# Fitting an antibody to the Trp operon repressor

A lysine on a helix of the Trp operon repressor from Gammaproteobacteria sat between the two chains of a designed antibody Fv, forming a salt bridge with each.

Target sequence: MSTDPYRSLSNHLASCDDSVDIDMLLSALLTDKEQFEIANRIRIFDLLERGVTQREISEQLGVGIATVSRGAKAMQIHDVSALLATHRQEA

Starting design: VH: EVQLVESGGGLVQPGGSLRLSCAASGFTYSSPVYHWVRQAPGKGLEWVSAIVTGSGKTYYADSVKGRFTISRDNSKNTLYLQMNSLRAEDTAVYYCAREKIPFFGPSSIVWGQGTLVTVSS VL: DIQMTQSPSSLSASVGDRVTITCQASQDVLALLNWYQQKPGKAPKLLIYDESNLQTGVPSRFSGSGSGTDFTFTISSLQPEDIATYYCQQDAGLEFTFGQGTKVEIK

All structures, and the effects inferred from them, were computed rather than measured. Binder residues are marked HC (heavy chain) or LC (light chain), and unmarked residues belong to the target. Numbering is sequential along each chain, with no antibody scheme applied. Each trial modified the parent sequence, meaning the best design up to that point.

## The loops around Ser69, Arg70 and Lys73

Trial 1 combined LC L32G with LC D91S and scored below the parent sequence. LC Leu32, in CDR-L1, had rested against Ala66, Ser69 and Arg70, while LC Asp91, in CDR-L3, had formed salt bridges with Arg70 and Lys73. The variant could not be placed reliably on the target, so lost packing and charge pairing are only possible explanations.

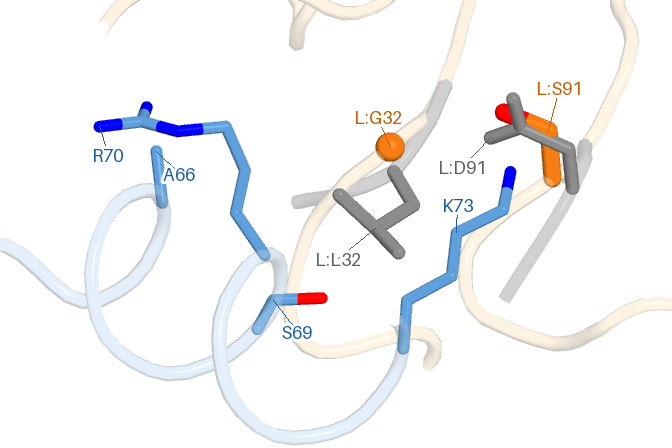
LC D91S and LC L32G near Ala66, Ser69, Arg70 and Lys73, with old side chains gray, new ones orange and target residues blue. The close-ups each come from a single predicted structure, whose polar contacts are dashed; some don't hold up in repeat predictions, and the text doesn't count them.

In trial 2, HC Y29F and LC L30N were together predicted to be neutral. The CDR-H1 ring, now lacking its hydroxyl, shifted from Tyr6 to Arg7. LC Asn30 gave up the leucine's contact with Arg55 but still reached Ile65 and hydrogen-bonded to Gln54, perhaps an even exchange. Neither substitution was kept.

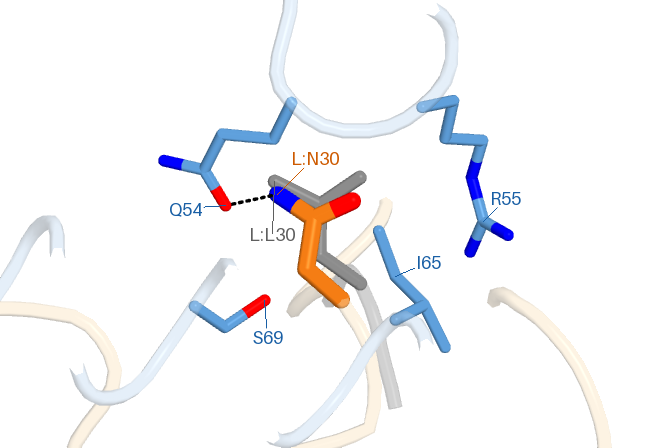
LC L30N with Gln54, Arg55, Ile65 and Ser69.

Trial 3 paired HC F103M with LC D91Y and scored about level with the parent sequence, which was retained. In CDR-H3, HC Phe103 had lain against Arg41, Phe45, Gly71 and Ala74. Flexible, nonpolar methionine covered much the same patch, trading Ala74 for Ile44 and Thr67. LC Tyr91 lost the aspartate's salt bridges, though new backbone hydrogen bonds between CDR-H3 and Arg70 may have compensated.

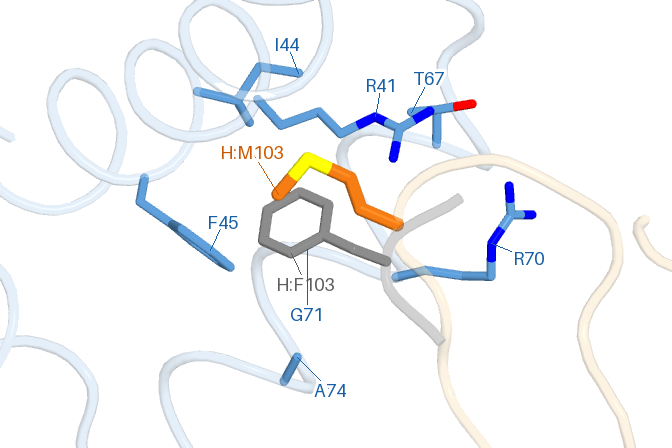
HC F103M among Arg41, Ile44, Phe45, Thr67 and Gly71.

Trial 4 introduced HC I101V and LC L32A, and the predicted effect was positive. HC Val101 met Lys73 and Ile77 just as isoleucine had. LC Ala32 shed the leucine's packing and only grazed Ser69, while neighboring LC Ala31 gained contact with Ile65. Smaller side chains may have let the loops settle more comfortably, although neither substitution was tested alone. Both entered the parent sequence.

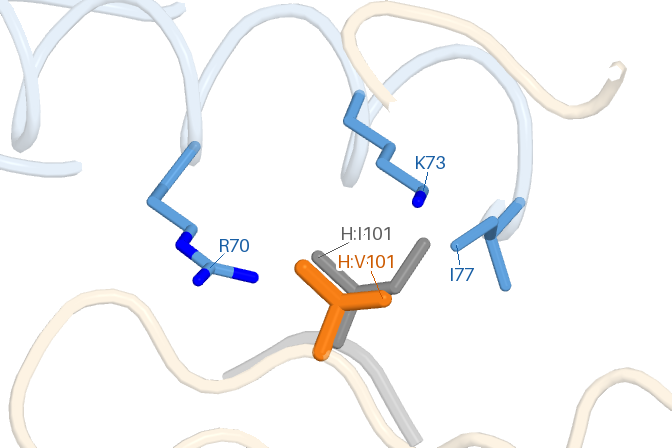
HC I101V beside Arg70, Lys73 and Ile77.

## The Arg55 edge and the CDR-L3 contacts

With LC L30E and LC Y49E, trial 5 scored far below the parent sequence. LC Glu30 hydrogen-bonded to the Gln54 backbone but lost the leucine's contacts with Arg55, Ile65 and Ser69. In the framework, LC Glu49 brushed Arg70, where tyrosine had made no lasting contact. Arg55 also switched salt-bridge partners from LC Asp28 to LC Glu51, suggesting that extra charge on an already acidic surface shifted the light chain.

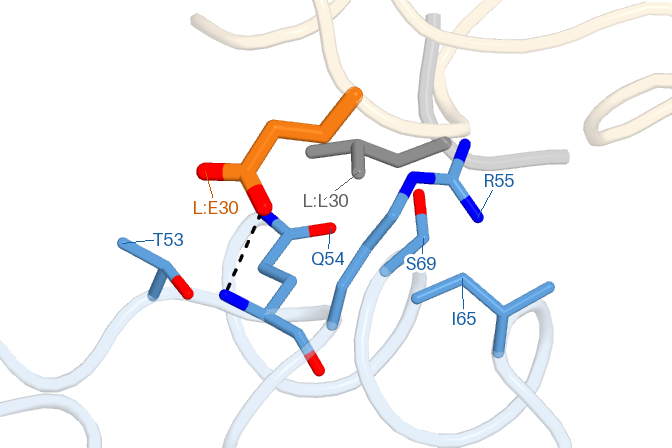
LC L30E with Gln54, Arg55, Ile65 and Ser69.

Trial 6, HC V101L with LC A92D, was predicted to be strongly deleterious. HC Val101 had leaned on Lys73 and Ile77, and LC Ala92 had just reached Lys73. Leucine branches farther from the backbone than valine or isoleucine and might fit less well, but the variant yielded no dependable binding geometry from which to judge either substitution.

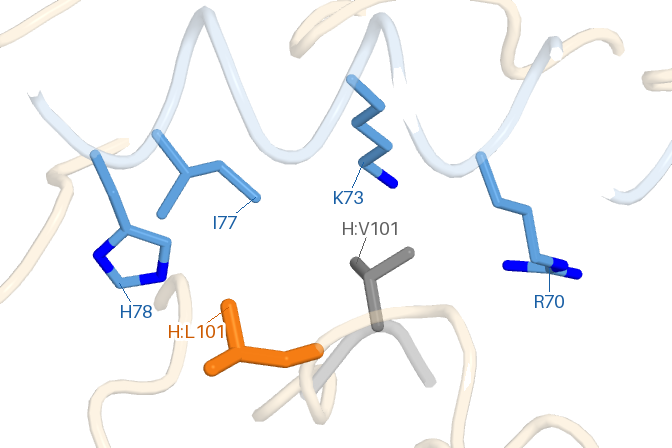
HC V101L near Arg70, Lys73, Ile77 and His78.

For LC D91M and LC G93D in trial 7, the predicted effect was strongly negative. Both positions kept their backbone hydrogen bonds with Lys73, but methionine could not preserve the salt bridge, and CDR-L1 lost contacts with Ser69 and Ile65. Since trial 3 had tolerated losing that bridge, its absence probably does not explain the whole drop. Replacing a flexible glycine may also have strained the loop.

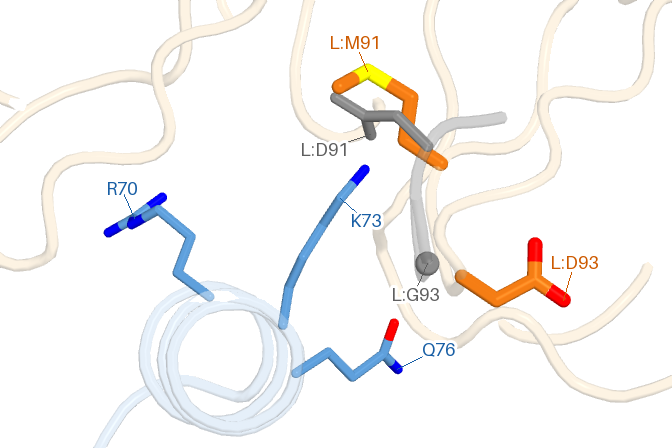
LC D91M and LC G93D with Arg70, Lys73 and Gln76.

## The CDR-H1 rim and the CDR-H3 loop

Trial 8 brought together HC Y29A and HC S31P, a pair predicted to be deleterious. Alanine removed the ring that had rested on Tyr6 and found no steady partner. HC Pro31 skimmed Ile77 and His78, where serine had skimmed only His78. HC Val101 gained a backbone hydrogen bond to His78 as LC Leu30 lost its own to Ser69, leaving the missing ring as one plausible cost.

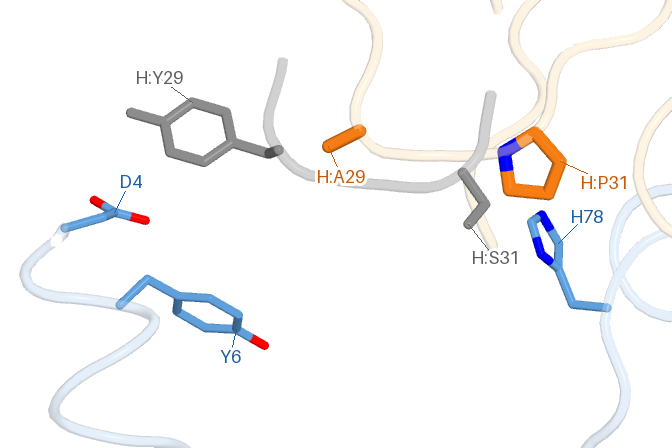
HC Y29A and HC S31P near Asp4, Tyr6 and His78.

In trial 9, the design carrying HC E99M and HC F103Y scored far below the parent sequence. HC Glu99 had formed a salt bridge with Lys73, whereas methionine made no stable contact. HC Tyr103 kept Phe45 but left the rest of the phenylalanine's patch for His78 and Val80, and several light-chain contacts disappeared. Either the lost charge or the added hydroxyl could have driven this rearrangement.

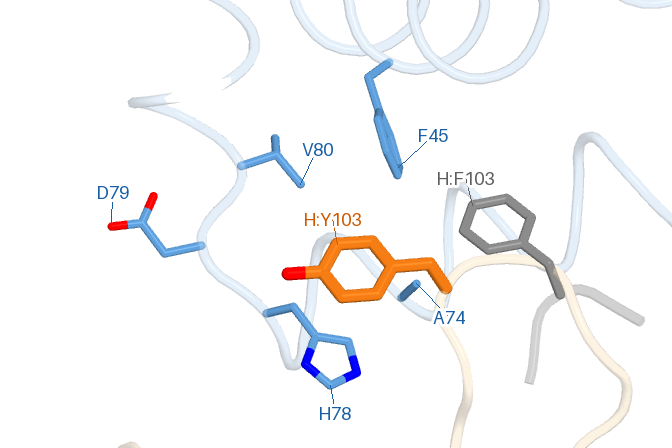
HC F103Y near Phe45, His78 and Val80, with the old binder laid onto the new pose.

Trial 10 combined HC S31P with HC F104E and was predicted to be beneficial. Proline, like serine, only brushed His78. HC Phe104 had lain against Arg41 and Thr67, while glutamate held no steady contact, so the contacts do not explain the gain. An acid might suit this arginine-rich surface at longer range, or proline might stiffen CDR-H1. Both substitutions were carried forward.

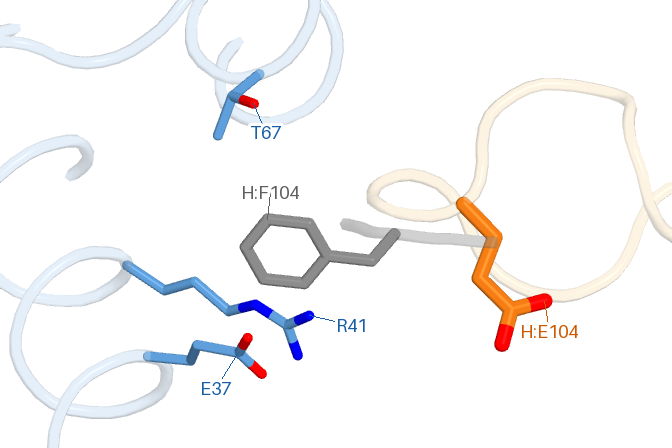
HC F104E with Glu37, Arg41 and Thr67.

HC Y29E and HC E99W followed in trial 11, where the predicted effect was negative. HC Glu29 made only glancing contact with Asp4 and Tyr6, in place of the tyrosine's packing against Tyr6. HC Trp99 touched Lys73 but could not pair with its charge. Placing an acid near Asp4 and removing one from Lys73 may both have been unfavorable.

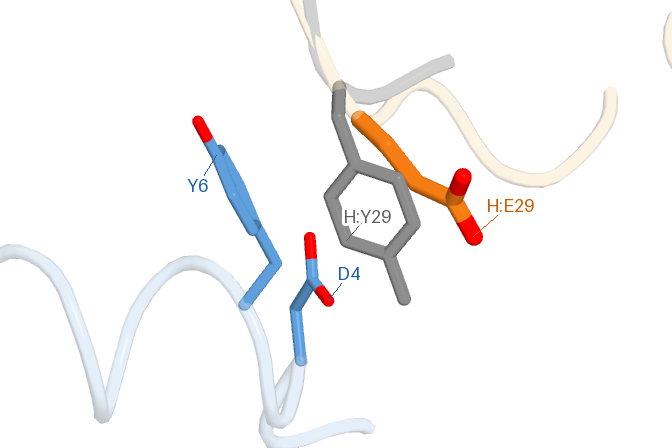
HC Y29E beside Asp4 and Tyr6.

Trial 12 tested HC V52L with HC F103E and scored far below the parent sequence. In CDR-H2, leucine preserved the valine's contact with Ile77. HC Glu103, however, let go of the entire patch that phenylalanine had covered, including Arg41, Phe45 and Gly71. Despite the nearby arginines, this position appeared to need nonpolar surface more than a complementary charge.

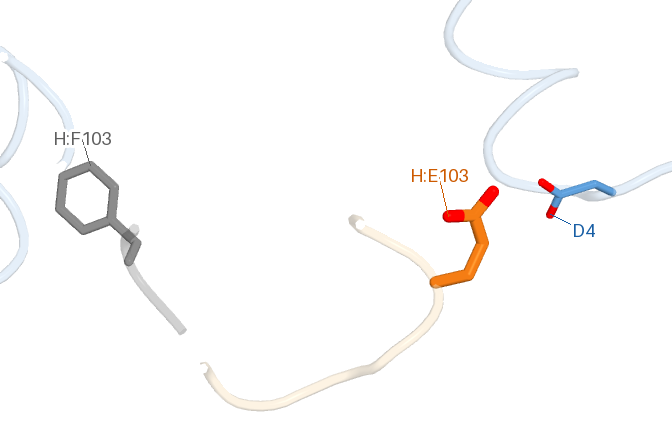
HC F103E and target Asp4, with the old binder laid onto the new pose.

With HC V52I and HC P102Q, trial 13 scored above the parent sequence and replaced it. Isoleucine stayed on Ile77, and HC Gln102 exchanged the proline's contact with Ala74 for a backbone hydrogen bond to Arg70. HC Val101 gained packing against Lys73, Ala74 and Ile77, while HC Phe103 released Arg70 and Ala74. Removing proline may have freed CDR-H3 to reseat, though the two substitutions cannot be separated.

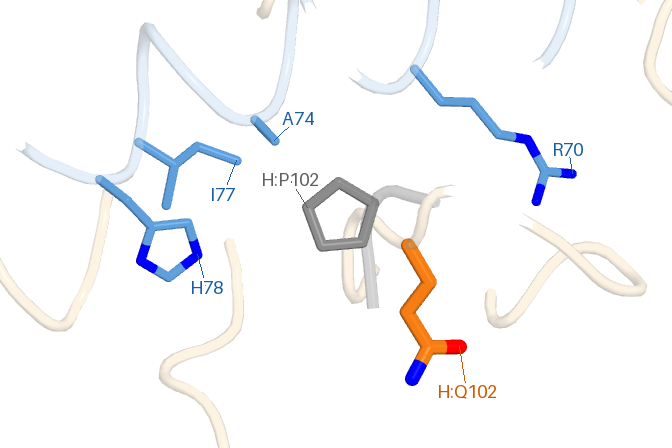
HC P102Q with Arg70, Ala74, Ile77 and His78.

Trial 14 made the substitutions HC Y29F and HC F103Y, which together were predicted to be deleterious. HC Phe29 still met Tyr6 but lacked the hydrogen bond that tyrosine now made with Asp4. HC Tyr103 kept Arg41 and Gly71 and picked up Arg70, but lost Ile44 and Phe45. A hydroxyl may have been useful at the first position and awkward beside the nonpolar residues at the second.

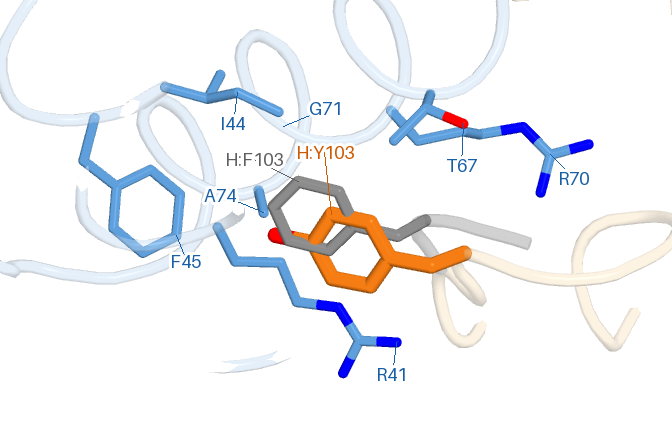
HC F103Y among Arg41, Ile44, Phe45, Arg70 and Gly71.

## The margins near Arg70 and Gln54

In trial 15, HC Y34L with HC S107L was predicted to be neutral, and the parent sequence stood. Neither tyrosine nor leucine at HC position 34 engaged the target consistently, and HC Leu107 grazed Arg70 much as serine had. Both positions seemed to contribute little directly.

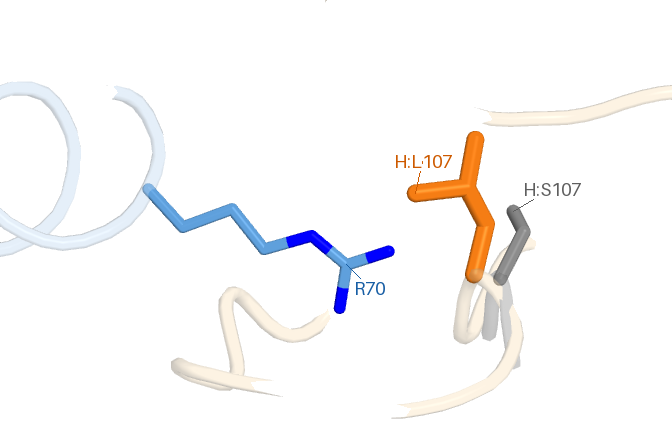
HC S107L beside Arg70.

Trial 16 paired LC L30Y with LC L94M, scored about the same as the parent sequence and was not adopted. Tyrosine retained only Gln54 among the partners of LC Leu30, while methionine covered Lys73 and Ile77 as LC Leu94 had. LC Asp91 also lost its salt bridge to Lys73. The contacts leave unclear why these losses cost so little.

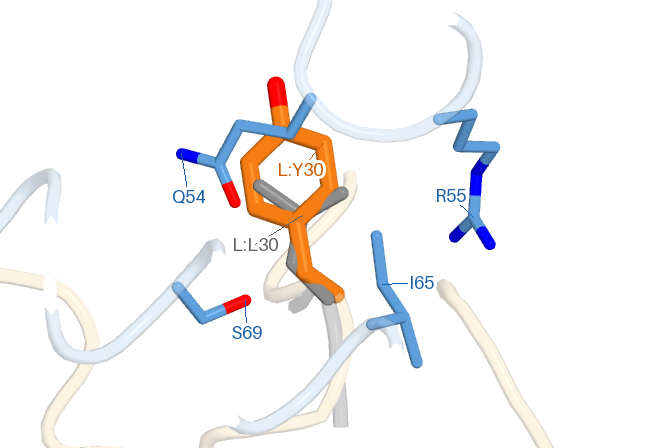
LC L30Y with Gln54, Arg55, Ile65 and Ser69.

## The interface as a whole

The best design came from trial 13 and carried HC S31P, HC V52I, HC I101V, HC P102Q, HC F104E and LC L32A. It scored far above the starting design, and its interface was predicted with moderate confidence.

Final design: VH: EVQLVESGGGLVQPGGSLRLSCAASGFTYSPPVYHWVRQAPGKGLEWVSAIITGSGKTYYADSVKGRFTISRDNSKNTLYLQMNSLRAEDTAVYYCAREKVQFEGPSSIVWGQGTLVTVSS VL: DIQMTQSPSSLSASVGDRVTITCQASQDVLAALNWYQQKPGKAPKLLIYDESNLQTGVPSRFSGSGSGTDFTFTISSLQPEDIATYYCQQDAGLEFTFGQGTKVEIK

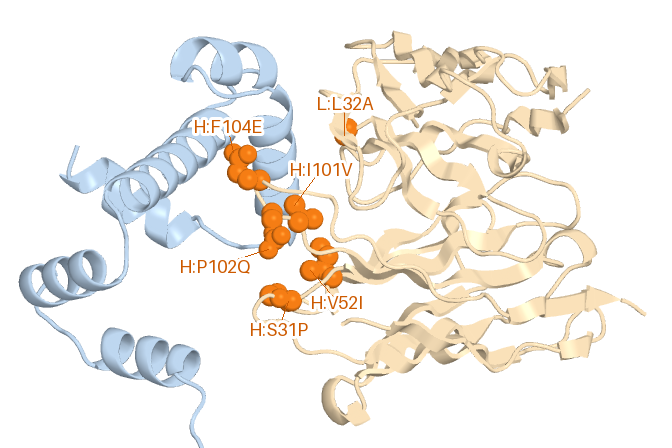
The final complex, with the target pale blue, the binder pale orange and side chains that differ from the start as orange spheres.

Because substitutions always came in pairs, preferences at single positions remain inferences. The predictions favored a binder that surrounded Lys73 with acids, HC Glu99 and LC Asp91, although the latter's salt bridge was sometimes dispensable. Nonpolar side chains at HC positions 33, 52 and 101 and LC position 94 covered Ile77. Arg70 took a salt bridge from LC Asp50 and backbone hydrogen bonds from CDR-H3, including HC Gln102 and HC Glu104, which in the final model also hydrogen-bonded to Thr67.

Elsewhere, the predictions favored phenylalanine or methionine at HC position 103 against Arg41, Ile44, Phe45 and Gly71, an aromatic ring at HC position 29 beside Tyr6, and a compact alanine at LC position 32. They disfavored designs with tyrosine or glutamate at HC position 103, leucine at HC position 101, or new acids at HC position 29 and LC positions 30, 49, 92 and 93. Even on this positively charged surface, negative charge was favored only in particular places, with the nonpolar contact at Phe45 kept intact.